# Redesigning a Nanobody Against a RelE/ParE Family Toxin

The target is a type II toxin-antitoxin system RelE/ParE family toxin from Endozoicomonas, and the binder is a nanobody.

Target sequence: MKVRLSVAARDDYRKIATYLDEHCPAVTDRILDTLKFNLDRLQDHPMAGNKVGRYRKIQVVGTPYVMYYLLTTSELLVVRIFHEKQKR

Starting nanobody: EVQLVESGGGLVQTGDSLRLSCAASGSIFLYLYLAWFRQAPGKQRELVARVRVSGGLNYADFAKVRFTISRDTAKQTVYLQMSSLRPEDTAVYYCAVKISSALYWGQGTQVTVSS

This is the structural model for those sequences.
């Protein structure tokens, strides 16, 4: 299955890295690696996330982040990456 | 698949400036950092500079004053501006991207600085 990130998800990733480097630099690489690891697992198990309307939502285990994504026949599109406690 | 293509190397004289470019093709969305390394004949490959996805910068001591790394995130391109070049800077310069535990390399571009 082909994996892509939306423009918004790419921006979310950059903002997460910026926040972590500024406030928690010792853990940034570990958190970002964990996001990558979970995205790779999701490519192999695209149905693992819980349905939320037309999206699927998955907690990134070992981090405070959640990925929202869409599935098509051949593609997994990460739409957003949010902090689990982020006020909306 | 990630491919990195360096350009801008060449033969220059002591004191000259040179700008290296590296374009990434393929998906590097979840990269940790982009970097330049160099390798002189008979020496180990060494870091010149890196830029983190956050924008954080790190330079080797020999590069801190004379070299500047920058990037264009829209074009997936990283640059190395080199000034006040010296014969000791003669090396093959490599572009690299770190994604998770893996470091991906370009083919390298030769920089030769003559007296």
């Amino acid at each position: 299955m082909k994996v892509r990130l939306s423009v918004a998800a790419r921006d979310d990733y950059r903002k997460i890295a910026t926040y972590l480097d500024e406030h928690c630099p010792a853990v940034t690489d570990r958190i970002l690696d964990t996001l990558k690891f979970n995205l790779d697992r999701l490519q192999d198990h695209p149905m693992a996330g819980n349905k939320v309307g037309r999206y699927r939502k998955i907690q990134v285990v070992g981090t405070p982040y959640v990925m929202y994504y869409l599935l098509t026949t051949s593609e997994l599109l990460v739409v957003r990456i949010f902090h689990e406690k982020q006020k909306r | 698949e990630v491919q990195l293509v360096e350009s801008g190397g060449g033969l220059v004289q002591t004191g000259d400036s040179l700008r290296l470019s590296c374009a990434a093709s393929g998906s590097i969305f979840l990269y940790l950092y982009l970097a330049w390394f160099r390798q002189a004949p008979g020496k180990q490959r060494e870091l010149v500079a890196r830029v983190r996805v956050s924008g954080g910068l790190n330079y080797a001591d020999f590069a801190k004053v004379r070299f500047t790394i920058s990037r264009d995130t829209a074009k997936q391109t990283v640059y190395l501006q080199m000034s006040s070049l010296r014969p000791e800077d003669t090396a093959v310069y490599y572009c690299a991207v770190k994604i998770s535990s893996a470091l991906y390399w370009g083919q390298g571009t030769q920089v030769t600085v003559s007296s």

Every structure and outcome below comes from a prediction model, not from a laboratory measurement. Residues are numbered sequentially along each chain shown, not by an antibody scheme.

## L30E, L32Y and R52Y

Problem: Can two CDR1 leucines become an acid and an aromatic while a CDR2 arginine becomes tyrosine?

Solution: This triple mutant is strongly disfavored by the calculation, and the baseline stays. In the baseline, L30 packs on target L5, Y13, K36 and L39 and makes a backbone hydrogen bond to Y13. L32 packs on the target's own L32, and R52 forms salt bridges with target D21 and D29. The mutant cannot be placed reliably, so its new contacts are unknown. Losing the positive charge at 52 probably hurts, though the three substitutions are not separated.

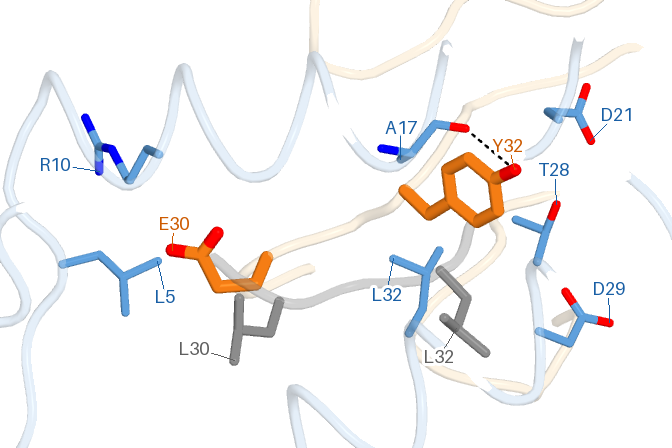
Close-up of L32Y and L30E, with the old side chains gray, the new ones orange and target residues, including L5, D29 and L32, in blue. Only one of the repeated predictions is pictured each time, with dashes for its possible hydrogen bonds; some don't hold up in repeat predictions, and the text doesn't count them.

## L30I, Y31M, S54G and S100R

Problem: What happens when two CDR1 side chains are swapped for other nonpolar ones, CDR2 loses a hydroxyl and CDR3 gains a positive charge?

Solution: The calculation strongly disfavors the combination. Baseline S54 packs on target A17, T18 and D21 and hydrogen-bonds to D21; glycine has no side chain to do this. Y31 offers a backbone hydrogen bond to target Y13, while S100 only grazes D33 and K36. With no dependable pose for the mutant, the blame cannot be divided among the four. The baseline is unchanged.

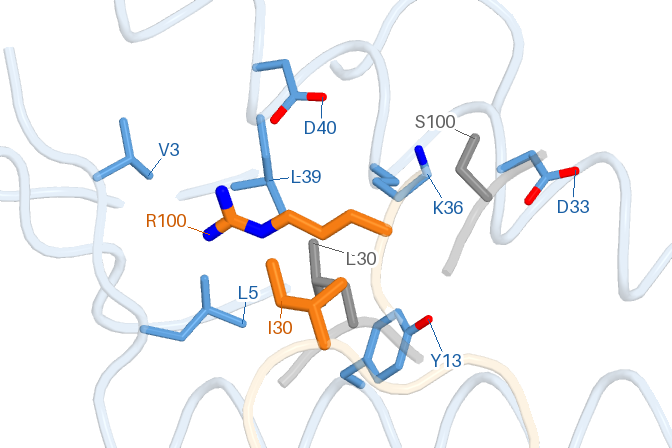
Close-up of L30I and S100R near target residues Y13, D33, K36 and L39.

## Y31R

Problem: Can CDR1 carry a long, positively charged side chain at position 31?

Solution: Strongly disfavored, even as a single substitution, so Y31 stays. The backbone hydrogen bond to target Y13 survives, which means its loss is not the explanation. Instead, contacts fade nearby: F29 no longer packs on target L5, nor V53 on target R14. A plausible reading is that the bulky charge sits poorly here and disturbs its neighbors.

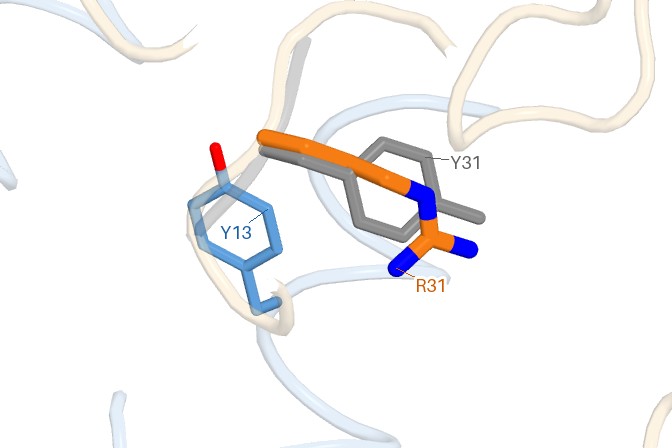
Close-up of Y31R beside target residue Y13.

## F29L, L30F and Y31K

Problem: Can the aromatic ring move from position 29 to 30 in CDR1, with a lysine placed next door at 31?

Solution: This mutant too is strongly disfavored by the calculation. Baseline F29 packs on target L5 and R10, and L30 covers L5, Y13, K36 and L39. No trustworthy pose replaces those contacts. Lysine puts a positive charge at 31, as Y31R did, and that may contribute, but the set does not isolate it. All three original residues remain.

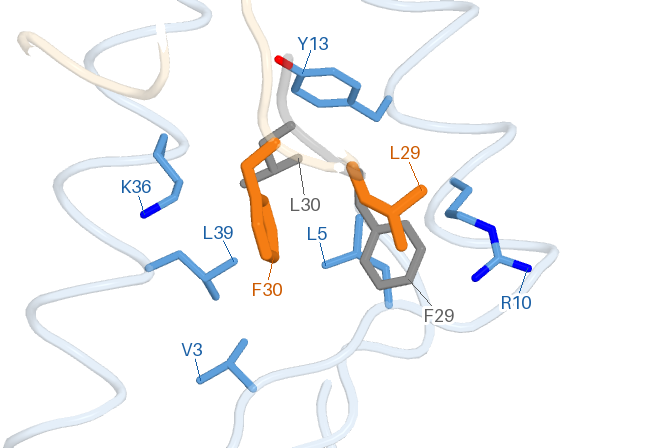
Close-up of L30F and F29L near target residues L5, R10, Y13 and L39.

## F29W, L30M, Y31H and V53K

Problem: How does the interface respond to a larger aromatic at 29, a flexible methionine at 30, histidine at 31 and a lysine in CDR2?

Solution: The calculation disfavors this mutant, and the baseline holds. The binder shifts on the target. W29 reaches L5, R10, Y13 and R14, but M30 keeps only Y13 and K36, and the backbone hydrogen bonds from 30 and 31 disappear. K98 gains a salt bridge with target D29 as R52 loses its own. K53 also lies close to target R14, where like charges should repel, one likely cost among several changes.

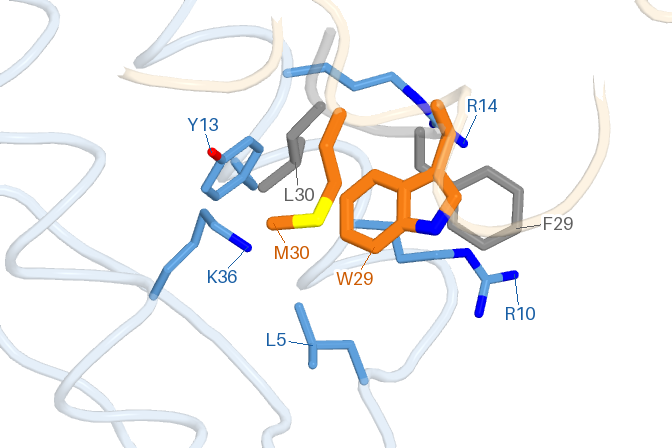
Close-up of F29W and L30M, with the old binder laid onto the new pose, near target residues L5, R10, Y13, R14 and K36.

## F29N, L30I, R52G and S54H

Problem: Can CDR1 take a polar residue at 29 and isoleucine at 30 while CDR2 trades arginine for glycine and serine for histidine?

Solution: Strongly disfavored again. The baseline's R52 pairs with target D21 and D29, and glycine cannot replace that charge. F29 and L30 supply nonpolar packing, and S54 contacts A17, T18 and D21. The model finds no reliable arrangement for the mutant, so the individual effects remain unknown. Nothing is carried forward.

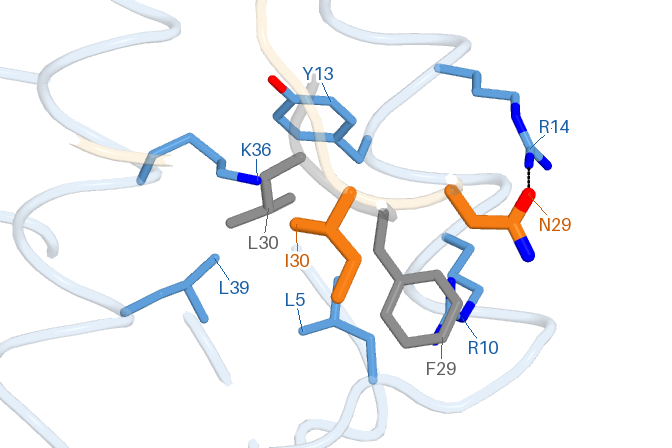
Close-up of L30I and F29N near target residues L5, R10, Y13 and K36.

## L32N

Problem: What if the CDR1 leucine at 32 becomes a small polar amide?

Solution: L32N is favored by the calculation and joins the baseline. Binder L32 packed on target L32; N32 instead hydrogen-bonds to target D29 and D33. The likely gain is polarity: an amide can satisfy acidic neighbors that leucine cannot. F29 loses its packing on target L5 but keeps R10, so the improvement comes despite a small loss elsewhere.

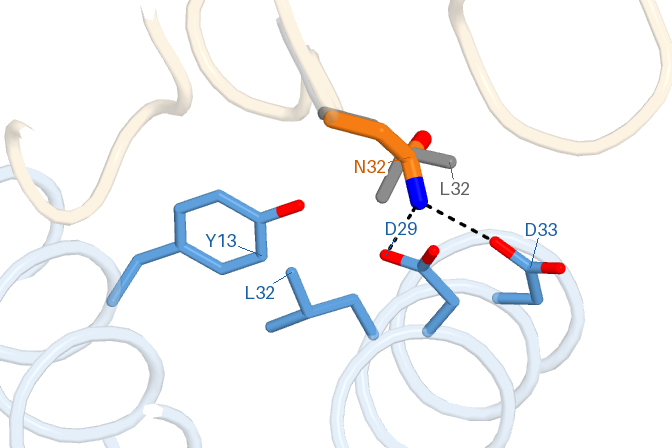
Close-up of L32N near target residues Y13, D29, L32 and D33.

## F29I, L30M, Y31F and S100G

Problem: Can CDR1 be refitted with three different nonpolar side chains while CDR3 sheds a hydroxyl?

Solution: The calculation favors the set, and all four substitutions enter the baseline. I29 packs on target L5 rather than R10. M30 keeps L30's contacts and adds target L35, while F31 preserves the backbone hydrogen bond to Y13. Elsewhere, K98 gains a salt bridge with target D33, and N32 packs on target L32 but gives up its hydrogen bond to D33. The extra nonpolar contact at 30 may help, but no single substitution can claim the credit.

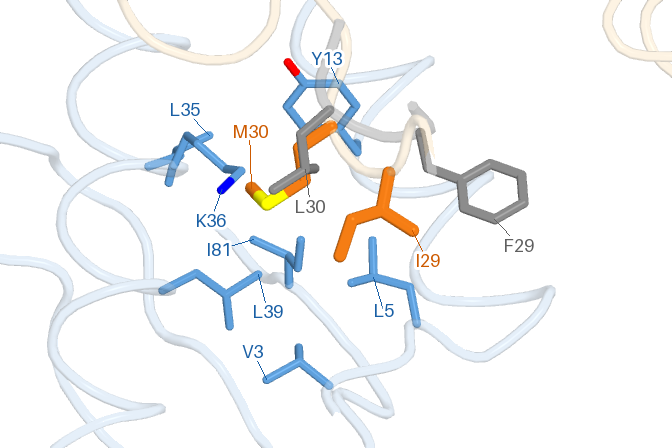
Close-up of L30M and F29I near target residues L5, Y13, L35, K36 and L39.

## I29D, M30V and G56V

Problem: What do an acid at 29, a shorter nonpolar side chain at 30 and a valine in CDR2 do together?

Solution: This mutant is favored, and all three changes are carried forward. D29 packs on target R10 and forms a salt bridge with it, a natural match of opposite charges. V30 keeps L5, Y13, K36 and L39 but loses L35 and the backbone hydrogen bond to Y13. V56 only brushes D21, and N32 regains its hydrogen bond to D33. The new charge pair is a reasonable explanation, though not an isolated one.

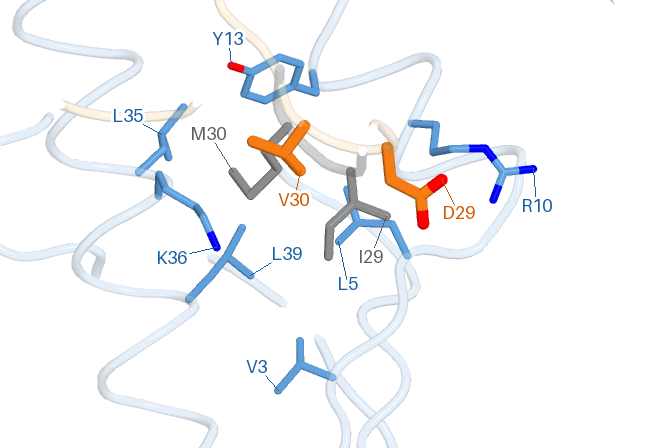
Close-up of M30V and I29D near target residues L5, R10, Y13, K36 and L39.

## F31N

Problem: Would an uncharged polar side chain serve at position 31 of CDR1?

Solution: F31N is disfavored by the calculation, so F31 remains. The backbone hydrogen bond to target Y13 is present before and after, and no other listed contact changes. The difference therefore seems to lie in the side chain, perhaps in asparagine's greater polarity, but the contacts do not prove it.

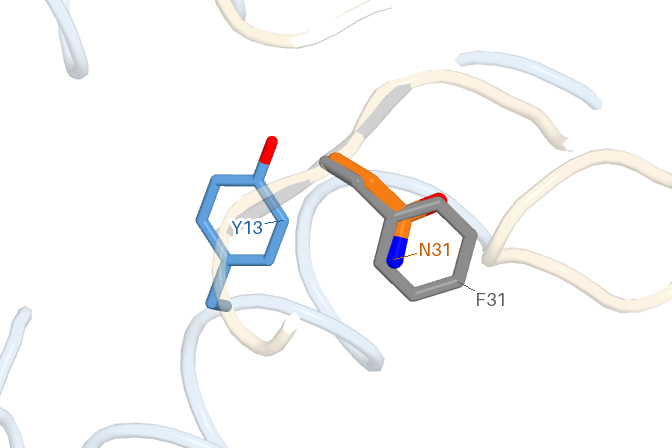
Close-up of F31N beside target residue Y13.

## V53P, S54A and K98H

Problem: Can CDR2 take a rigid proline and lose a hydroxyl while a CDR3 lysine becomes histidine?

Solution: The calculation strongly disfavors the trio. Baseline V53 packs on target Y13, S54 packs on T18 and D21 with a hydrogen bond to D21, and K98 makes a salt bridge with D33. The mutant has no reliable pose. Proline's rigidity may upset the loop, but the other two changes could matter as well. The baseline keeps V53, S54 and K98.

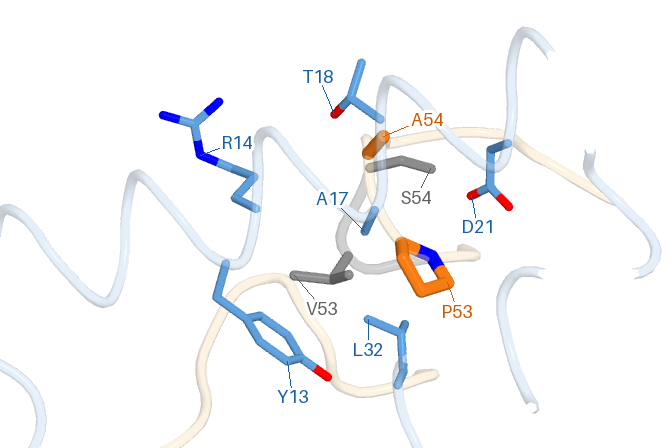
Close-up of S54A and V53P, with the mutant laid onto the earlier pose, near target residues Y13, A17, T18 and D21.

## V30G, N32I and R52S

Problem: What happens if position 30 loses its side chain, 32 turns nonpolar and 52 gives up its charge?

Solution: This combination is strongly disfavored. In the baseline, V30 packs on target L5, Y13, K36 and L39, N32 hydrogen-bonds to D29 and D33, and R52 forms salt bridges with D21 and D29. The substitutions remove side-chain features behind all three sets of contacts, a likely cause of trouble, although the pose is too uncertain to apportion it. The baseline stands.

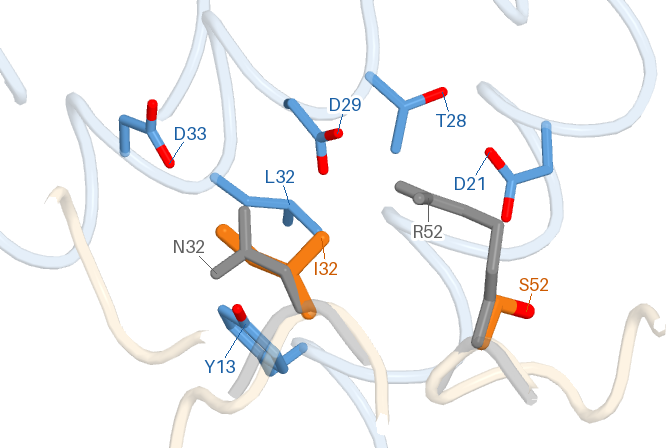
Close-up of N32I and R52S, with the mutant laid onto the earlier pose, near target residues D21, D29, L32 and D33.

## Y33L, V53I, S54Y and G100L

Problem: Can larger or more nonpolar side chains spread across all three CDRs improve the fit?

Solution: The calculation strongly disfavors them as a group, and none is kept. Y33 and G100 make only marginal contact in the baseline, whereas V53 packs on target Y13 and S54 on T18 and D21. Tyrosine's bulk at 54 may be hard to fit, but without a dependable pose that remains a guess.

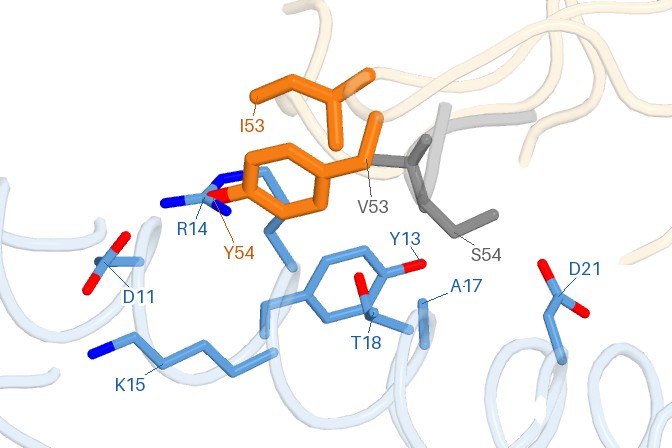
Close-up of S54Y and V53I, with the mutant laid onto the earlier pose, near target residues Y13, R14, T18 and D21.

## N32L

Problem: Does position 32 still need its amide now that the surrounding residues have changed?

Solution: Restoring leucine is disfavored by the calculation, so N32 stays. L32 packs on target D29 and L32 but cannot keep the hydrogen bonds to D29 and D33. K98 also loses its salt bridge with D33, while V30 gains a backbone hydrogen bond to Y13. Lost polar pairing with the acids is the likeliest cost.

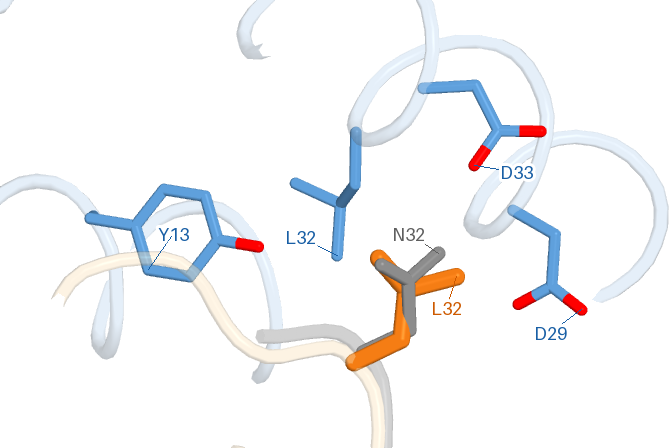
Close-up of N32L near target residues Y13, D29, L32 and D33.

## D29N, S54E, I99V and S101G

Problem: Can CDR1 lose a negative charge and CDR2 gain one while two CDR3 side chains shrink?

Solution: Strongly disfavored, with the baseline unchanged. D29 pairs with target R10, S54 hydrogen-bonds to target D21, and I99 packs on K36; S101 only skims D33. Glutamate at 54 would bring a negative charge toward D21, so repulsion is a fair suspicion. The lack of a reliable pose leaves the four effects tangled.

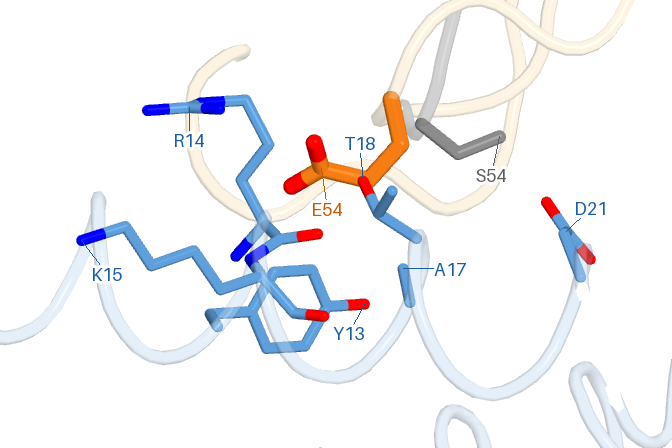
Close-up of S54E, with the mutant laid onto the earlier pose, near target residues R14, K15, T18 and D21.

## V53D

Problem: Can CDR2 carry an acid at position 53?

Solution: This single substitution is strongly disfavored, and V53 remains. D53 packs on target R14 instead of Y13. R50 gains a salt bridge with target D29, yet binder D29 stops packing on R10, and V30 loses L5 and K36. Replacing a nonpolar side chain with a charged one probably costs more than the contact with R14 returns.

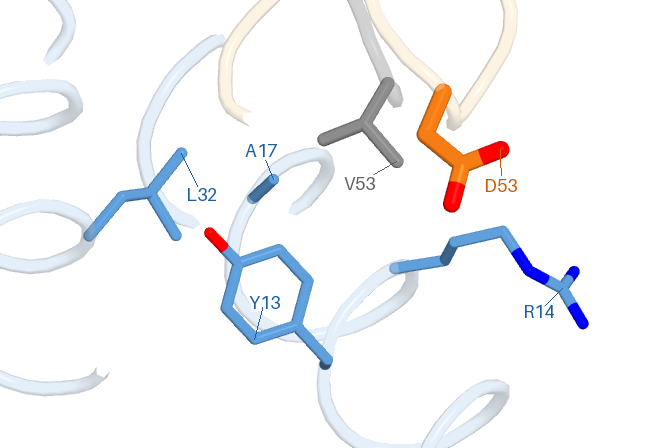
Close-up of V53D near target residues Y13, R14, A17 and L32.

## F31M

Problem: Must position 31 be aromatic, or will a flexible nonpolar side chain do?

Solution: F31M is neither favored nor disfavored by the calculation, so the baseline keeps F31. Both residues make the backbone hydrogen bond to target Y13. Their shared nonpolar character may explain why the swap matters so little.

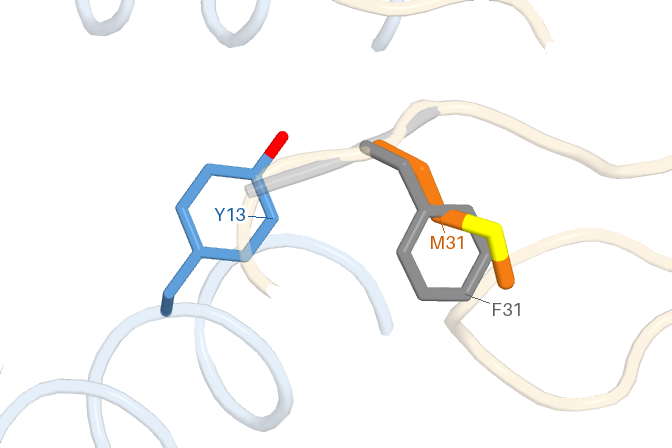
Close-up of F31M beside target residue Y13.

## V30Y, V53I and S101K

Problem: Can positions 30 and 53 take larger side chains while CDR3 gains a positive charge?

Solution: The calculation rates this mutant about level with the baseline, which is retained. Y30 holds the same four target residues as V30, I53 adds R14 to Y13, and K101 packs on D33. These extra contacts bring no clear predicted gain, and the contacts do not show why.

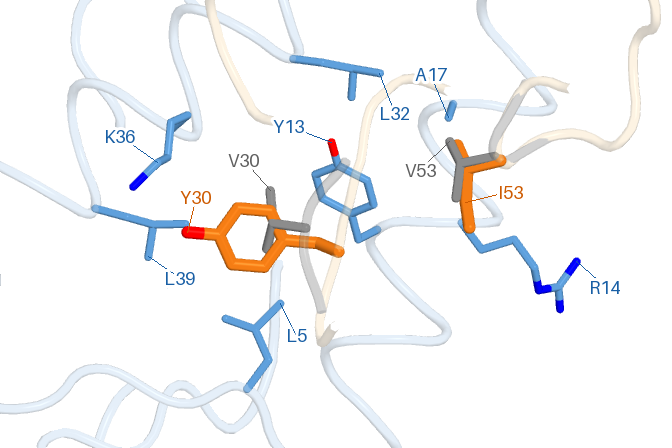
Close-up of V30Y and V53I near target residues L5, Y13, R14, K36 and L39.

## D29Q, S54A and S101N

Problem: Can the acid at 29 and the hydroxyl at 54 both go, with an amide added at 101?

Solution: The outcome is again a near tie, and the baseline is kept. Q29 gives up the salt bridge with target R10 but hydrogen-bonds to the backbone of V3 and L5. A54 still packs on A17, T18 and D21 without the hydrogen bond to D21, and N101 packs on D33. V30 loses L5 and K36. New contacts may offset the lost ones.

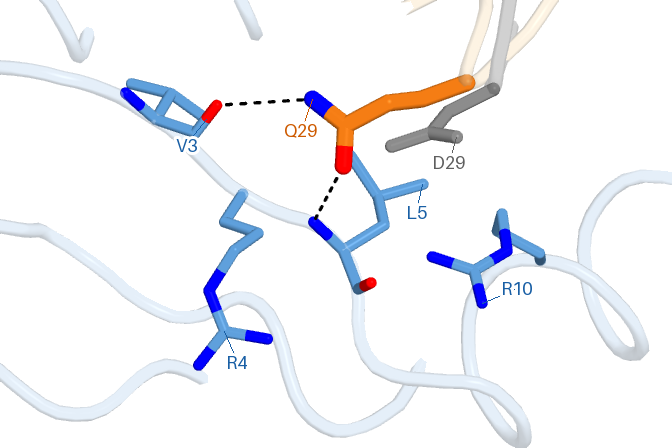
Close-up of D29Q near target residues V3, R4, L5 and R10.

## The resulting design

The best design is the baseline set by I29D, M30V and G56V, which also carries L32N, Y31F and S100G. It is strongly favored over the starting nanobody by the calculation.

Final nanobody: EVQLVESGGGLVQTGDSLRLSCAASGSIDVFNYLAWFRQAPGKQRELVARVRVSGVLNYADFAKVRFTISRDTAKQTVYLQMSSLRPEDTAVYYCAVKIGSALYWGQGTQVTVSS

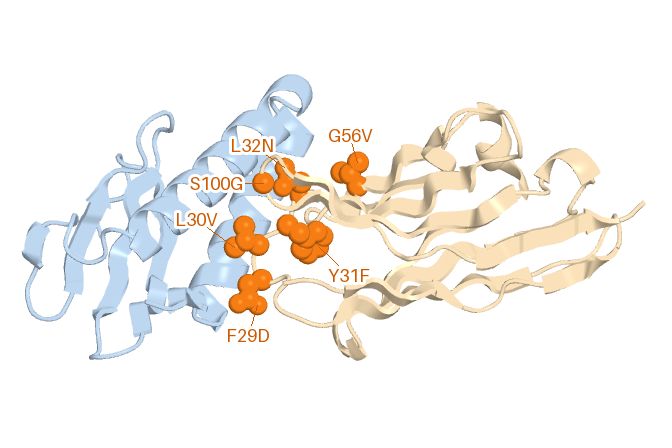
The whole final complex, with the target pale blue, the binder pale orange and the side chains that differ from the start shown as orange spheres.

## What this target wants from a binder

The predictions favor a CDR1 that mixes nonpolar and polar contacts. Position 32 gives the clearest lesson: asparagine beats leucine in both direct comparisons, apparently by serving target D29 and D33. Position 31 suits phenylalanine or methionine; arginine fares far worse and asparagine worse, even though the backbone hydrogen bond to Y13 survives. Position 30 calls for a nonpolar or aromatic side chain against L5, Y13, K36 and L39, but the exact shape is unsettled because it never changed alone. At 29, aspartate pairs well with R10, though glutamine held level in a combined mutant.

In CDR2, keep R52 facing D21 and D29; every set that replaced it did far worse, although none tested it alone. Keep a nonpolar residue at 53 and avoid aspartate there. S54 is a sound choice beside D21, but alanine was tolerated in one set, so its hydrogen bond may not be essential. In CDR3, K98 near D33 and I99 against K36 are worth keeping, with less certainty. Above all, the predictions favor matching the target's acids with positive or hydrogen-bonding side chains, and keeping charge away from positions 31 and 53.